# Swapping side chains on a minibinder for an Fe/B12 periplasmic-binding domain

A tyrosine sits among leucine and isoleucine side chains at this site, with glutamates close by. It belongs to our target, a bacterial Fe/B12 periplasmic-binding domain-containing protein.

Target sequence: MSLSASLPRRIVCLTEETTEILYLLGEEDRIVGISGFTVRPPRARREKPKVSAFTSAKIERIVALKPDMGLGFSDLQADIAADLIRQGMTVLVFNQRSVDEILSLIRILGGLVGAQVRAESLVSDYSSRIAQCREISSQQLRRPRVYFEEWDDPPISAIDGCPN

Starting minibinder: EDTIEVKLTIEDDDTEEEIIEKRVDALNKVEKKIVEVMAVILKMPSSSEVKEDFSLVLTLLRRFLLMMMINQ

The predicted pose of the binder on its target:
Amino acid sequence: MSLSASLPRRIVCLTEETTEILYLLGEEDRIVGISGFTVRPPRARREKPKVSAFTSAKIERIVALKPDMGLGFSDLQADIAADLIRQGMTVLVFNQRSVDEILSLIRILGGLVGAQVRAESLVSDYSSRIAQCREISSQQLRRPRVYFEEWDDPPISAIDGCPN
Amino acid sequence: EDTIEVKLTIEDDDTEEEIIEKRVDALNKVEKKIVEVMAVILKMPSSSEVKEDFSLVLTLLRRFLLMMMINQ
């Protein structure tokens, strides 16, 4: 499991799924920082320093970890990405908002870290599970509702099952 | 009724770290209930199997819920 000198060696994951994917690929040794919202695998929270919280980040703390790449999400982290770019960091920002885009992300990260065989296996396994879930979910008439109450927030509903 | 209700109170004097922890706890509670429902619907043996088999989907769902939580 040696790290290639030509591939990113010190990755800051500003999103939860990038951390999870790298652990699933067996490439977690490349991770030097994670999102504070990371919960999987549970050992990630113990093993890696938390450096961000979705739309906010501790830029000086990230820079001190000497990362060679940052992985972010959407325009919601655009200011974080801009700050890291000004510090001379390579930053990739993804826009995964659907299950199919998660599969694409697995492939992209697999290529990034030289784990393409494991990435394709993981995509294949996930595609099969998602297809089964979509079939069963399409037969459901009920939809779970999620209510969040923060200062002056309205109620919000969430859809159960596999997002599509 | 399949309503998942989670209440989260952010106080004016909460630190950034306290706010993050409260949001993680809220997301964990919602995820636990969603996983329990998924286990029943998908006829899977346990919530642990659901979390293992659909971990990345659940993480995407947690992101969506966090976006809704913050944008209110």

All structures here are computed, as is every verdict on whether binding rises, falls or holds. Each candidate is compared with the parent sequence, the best design so far, and its swaps carry forward only if it improves on that parent. Swapped residues are always the binder's, and the residues they touch are the target's.

## N28S+L60F+M67L

Q: N28 in the first helix grazes V39. In the second, L60 rests on R97, S98 and I102, and M67 on target F54 and L76. Is N28S+L60F+M67L positive, negative or null for affinity?

A: Null, the prediction suggests. S28 has no lasting contact, F60 meets Q96 and I102, and L67 keeps its partners. Both second-helix positions stay hydrophobic, which may suffice.

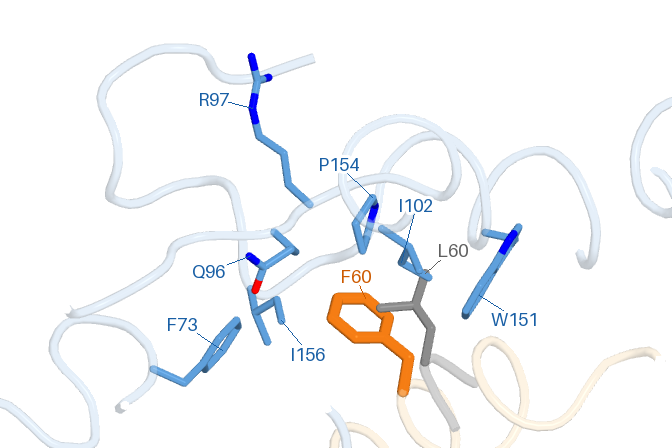
L60F near target Q96, R97 and I102, with the old side chain gray, the new one orange and the target blue. Only one of the repeated predictions is pictured each time, with dashes for its possible hydrogen bonds; only those that persist from model to model count as bonds in the text.

## E31K+V37I

Q: In the first helix, E31 forms a salt bridge with R40, and V37 brushes R142. Would E31K+V37I disrupt binding?

A: Yes, predicted binding suffers badly, and no reliable complex emerges. Putting a positive charge opposite R40 is the likelier cause, though neither swap is tested alone.

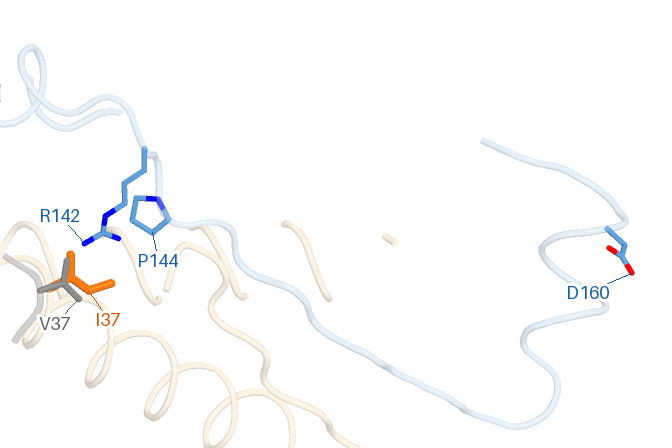
V37I near target R142 and P144.

## V37R+I41A

Q: V37 sits at the edge of R142, while I41, a helical turn away, leans on Q140. Does V37R+I41A undermine what the parent does well?

A: No, it is predicted to build on it and becomes the parent sequence. R37 grazes P144 and A41 meets L141. Binder I20 also gains G36, and binder A26 gains F148. The helix may settle more snugly, but the swaps share the credit.

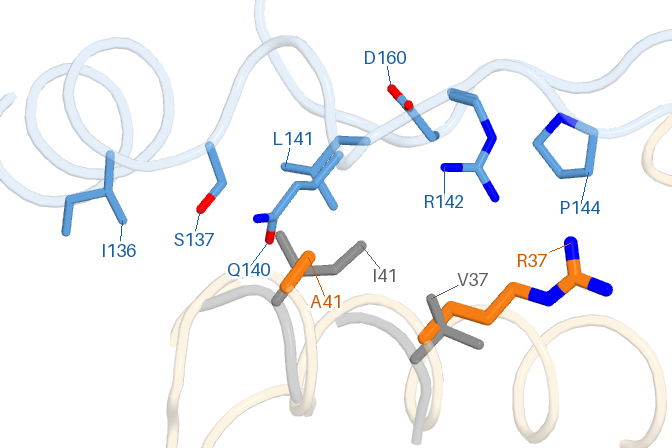
V37R+I41A near target Q140, L141, R142 and P144.

## K7E+F54L+L60A

Q: K7 on the strand touches E149. Binder F54 lies against R129, I130 and C133, and L60 against R97 and S98. How would you rate K7E+F54L+L60A?

A: Negative, by prediction. E7 lets go, L54 keeps only C133, and A60 scarcely reaches E17 and I102. Binder V6 loses its backbone hydrogen bond to E149. Reduced packing and charge repulsion could both contribute.

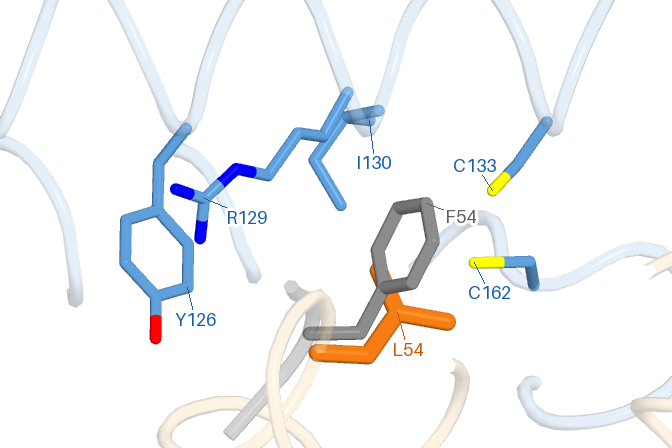
F54L near target R129, I130 and C133.

## V57T+M69A

Q: In the second helix, V57 lightly touches V99, Y126 and I130, and M69 rests on F148. Would V57T+M69A disrupt binding?

A: No, modelled binding looks undisturbed. T57 hydrogen-bonds to Y126 while binder S55 loses its backbone bond there, perhaps an even trade. A69 contacts F148 and W151.

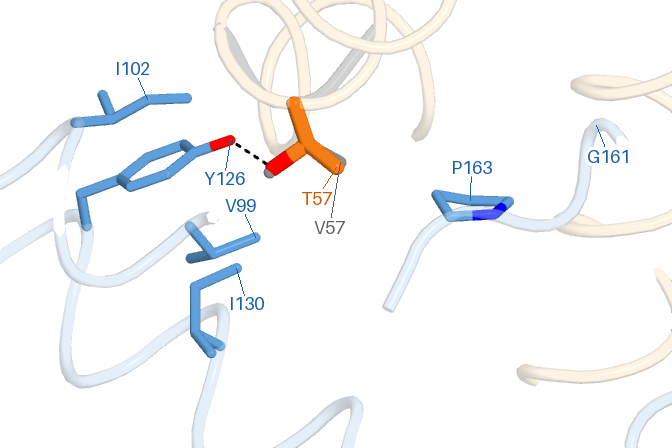
V57T near target V99, Y126 and I130.

## E5K+E16Q+E52N

Q: E5 on the strand lies against Y147, binder E16 in the first helix hydrogen-bonds to S56, and E52 skims R129. Does E5K+E16Q+E52N undermine the parent?

A: No, it is expected to keep pace. K5 adds a hydrogen bond to Y147, Q16 loses S56, and N52 stays peripheral. These polar contacts may count for little, or cancel.

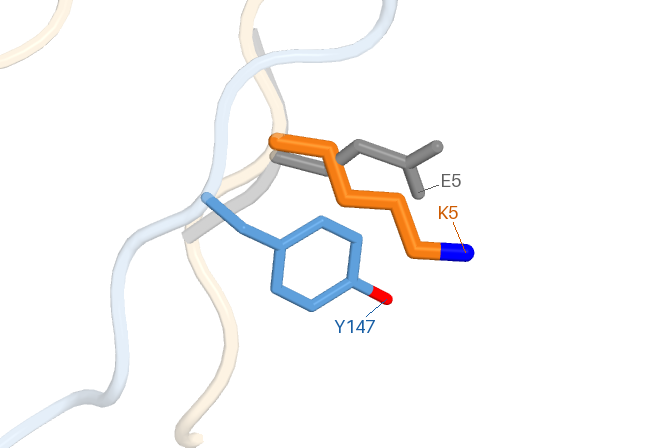
E5K beside target Y147.

## E1S+F64K+I70M

Q: Terminal E1 forms a salt bridge with R145. In the second helix, F64 has no stable partner and I70 touches target F54. Is E1S+F64K+I70M positive, negative or null?

A: Positive, the prediction says, and this becomes the parent sequence. S1 gives up R145, K64 just reaches R97, and M70 stays on target F54. These contacts do not explain the gain.

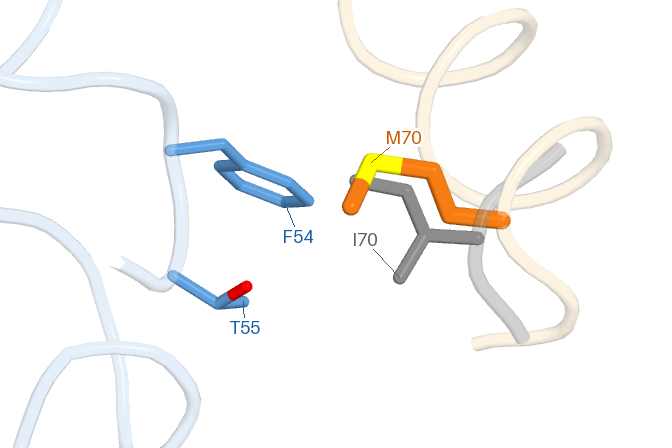
I70M beside target F54 and T55.

## I10L+I20T+E52M

Q: Loop residue I10 brushes E150 and W151, I20 in the first helix covers F37 and A53, and E52 grazes Y126 and R129. Would I10L+I20T+E52M disrupt binding?

A: No, computed binding holds. L10 settles on E150, T20 meets G36 and F37, and M52 remains marginal. Threonine's methyl group may preserve enough contact with the F37 ring.

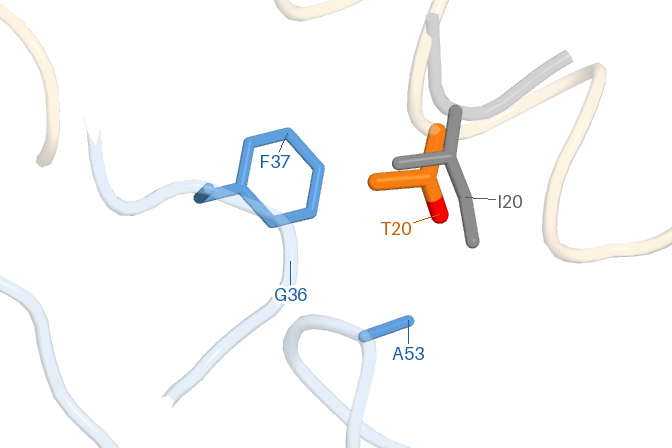
I20T near target G36, F37 and A53.

## L56F+M67L

Q: L56 in the second helix fills a pocket of E17, E20, I21, L24, I102, I106 and Y126, with a backbone hydrogen bond to that tyrosine. M67 touches target F54 and L76. Does L56F+M67L undermine this fit?

A: No, it keeps pace in the prediction. Both new residues retain their partners, although binder T59 loses target E16 and E17. The pocket apparently accommodates a ring.

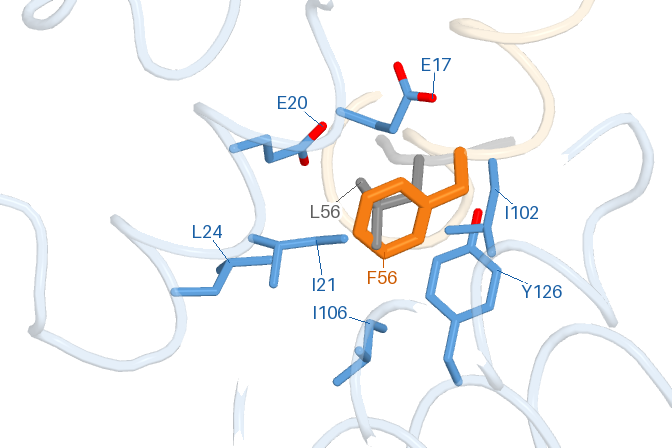
L56F among target I21, L24, I102, I106 and Y126.

## I19L+L56M

Q: I19 in the first helix makes no lasting contact, while L56 occupies the pocket. How would you rate I19L+L56M?

A: Null is the forecast. L19 stays free. M56 loses L24, I106 and the backbone bond to Y126, yet its flexible, nonpolar chain seems an adequate filling.

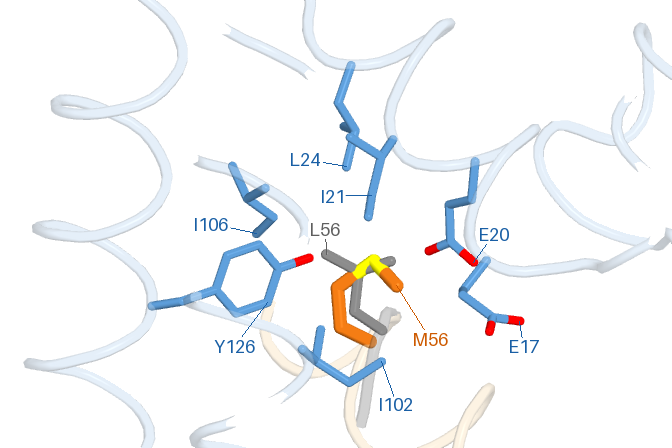
L56M among target I21, I102 and Y126.

## T59Y+M69W

Q: Beside the pocket, T59 touches target E16, E17 and E20 and hydrogen-bonds to E20 and R40. M69 rests on F148. Would T59Y+M69W disrupt binding?

A: Yes, predicted binding weakens. Y59 keeps the E20 bond but loses the one to R40, while W69 adds I156 and a bond to E150. Binder L56 loses E17 and I102, so the added bulk may partly unseat it.

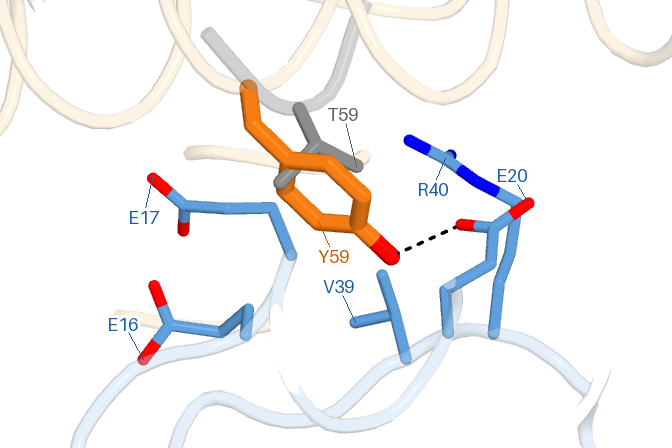
T59Y near target E16, E17, E20 and R40.

## F54D+L56M+L65W

Q: Along the second helix, binder F54 covers R129 and C133, L56 fills the pocket, and L65 meets V146 and F148. Does F54D+L56M+L65W undermine the parent?

A: Yes, severely in the prediction, leaving no dependable binding arrangement. Since L56M is tolerated alongside I19L, suspicion falls on aspartate replacing a packed ring, tryptophan crowding position 65, or both.

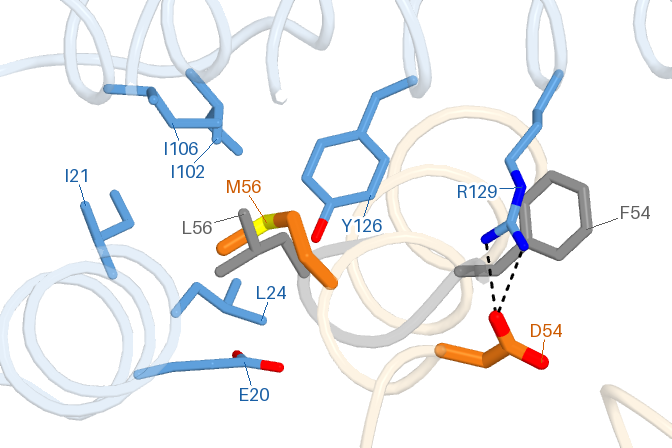
F54D+L56M near target I21, I102, Y126 and R129.

## I19V+D53E+L61I

Q: I19 has no regular partner. In the second helix, D53 touches R129 and makes a backbone hydrogen bond to it, and L61 skims D160. Is I19V+D53E+L61I positive, negative or null?

A: Null, as modelled. V19 and I61 make no stable contacts. The longer E53 gains a salt bridge with R129, possibly offset by binder D2 losing its bridge to R142.

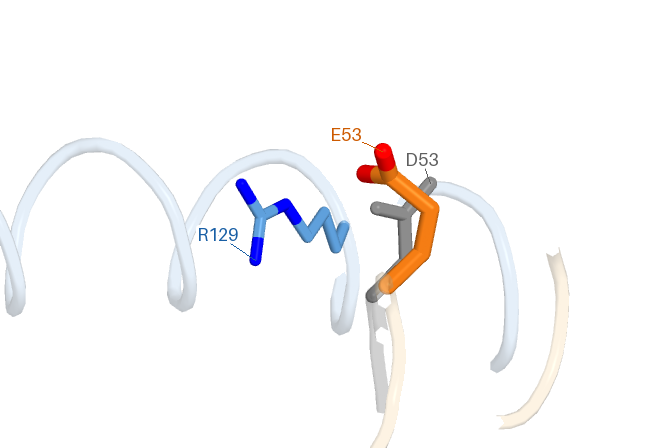
D53E beside target R129.

## D2N+V24I

Q: Just before the strand, D2 forms a salt bridge with R142 and pairs backbones with R145. V24 in the first helix rests on F37. Would D2N+V24I disrupt binding?

A: No, binding is predicted to hold. N2 keeps the pairing, touches P144 and trades the bridge for a hydrogen bond to the R143 backbone. I24 stays on F37. The charge at position 2 seems dispensable.

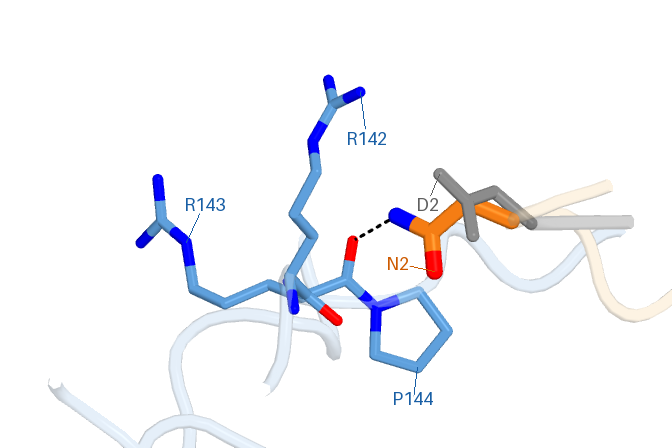
D2N near target R142, R143 and P144.

## L56K+R62K

Q: L56 sits in the pocket, and R62, farther along the helix, touches V39 near the like-charged R40. Does L56K+R62K undermine the parent?

A: Yes, the predicted loss is large, and the binder finds no convincing placement. R62K conserves charge, so burying lysine among nonpolar side chains is the more plausible cause.

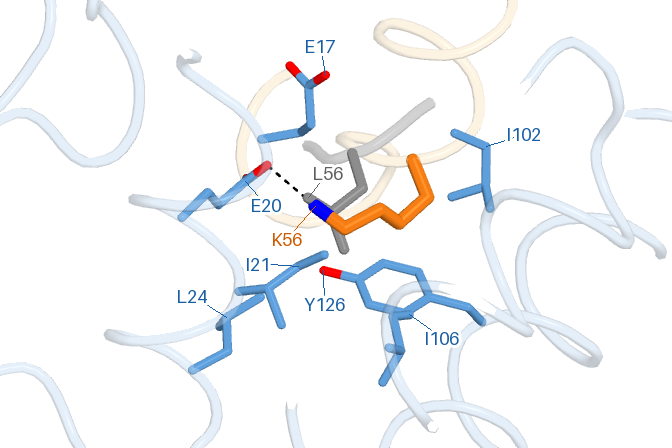
L56K at the pocket of target I21, L24, I102, I106 and Y126.

## I4L+L56E+M69H

Q: I4 on the strand touches P144 and V146 and pairs backbones with R145 and Y147. L56 fills the pocket, and M69 meets F148. How would you rate I4L+L56E+M69H?

A: Strongly negative, by prediction. L4 keeps the pairing but loses V146, and H69 only grazes F148 and E150. E56 retains just I102, I106 and Y126. Burying an acid near E17 and E20 is probably costly, though the other swaps may contribute.

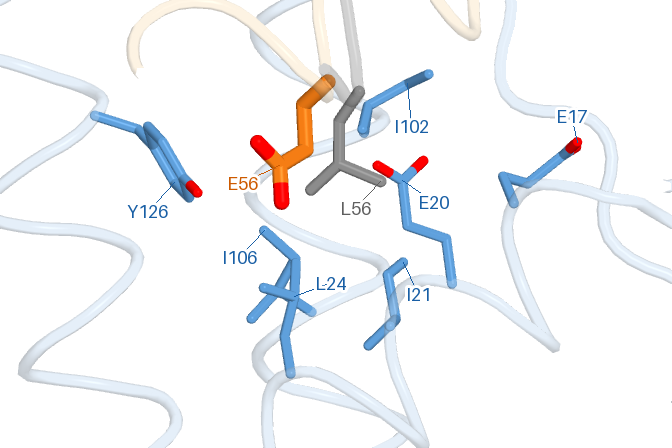
L56E near target E17, E20, I102, I106 and Y126.

## I20L+F54Y+L65F

Q: I20 rests on F37 and A53, binder F54 on R129 and C133, and L65 on V146 and F148. Would I20L+F54Y+L65F disrupt binding?

A: No, computed binding is about unchanged. L20 meets G36 and F37, F65 keeps its partners, and Y54 adds a hydrogen bond to the R129 backbone. Keeping a ring at 54 probably preserves the packing.

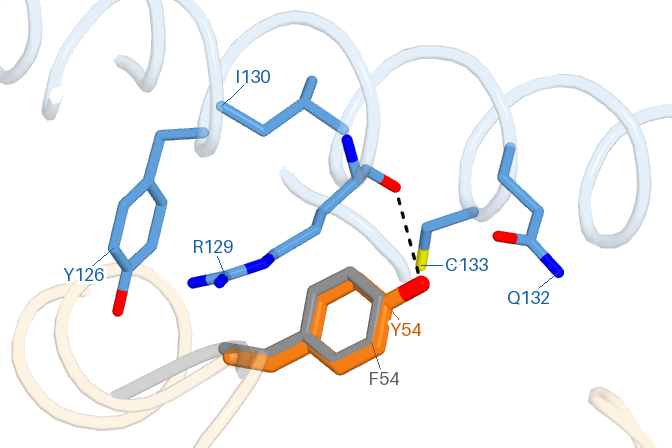
F54Y near target R129 and C133.

## What this target wants

The best design carries V37R+I41A and E1S+F64K+I70M, and is predicted to bind far better than the start.

Final sequence: SDTIEVKLTIEDDDTEEEIIEKRVDALNKVEKKIVERMAVALKMPSSSEVKEDFSLVLTLLRRKLLMMMMNQ

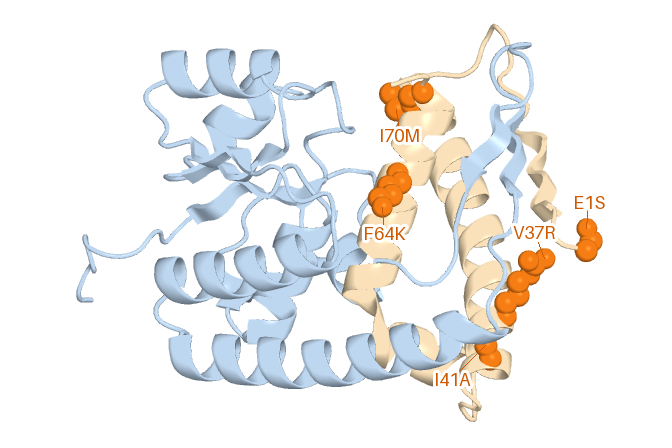
The final complex, with the target pale blue, the binder pale orange and side chains that differ from the start as orange spheres.

The predictions favor leucine, phenylalanine or methionine at binder position 56, in the pocket beside target Y126. Around it, they favor an aromatic ring at 54, a small hydrogen-bonding threonine at 59 and a sizeable hydrophobe at 60. Leucine or phenylalanine suits 65, against target V146 and F148.

The modelled interface also rests on the binder's strand pairing with target R145, Y147 and E149, on binder R63 bridging to target E16 and E17, and on binder E31 facing target R40. The improving swaps lie away from the pocket and are supported only as groups.

The predictions disfavor either charge at 56, aspartate or leucine at 54, alanine at 60, lysine at 31, and large rings such as tyrosine at 59 or tryptophan at 65. Each warning is an inference from swaps made together.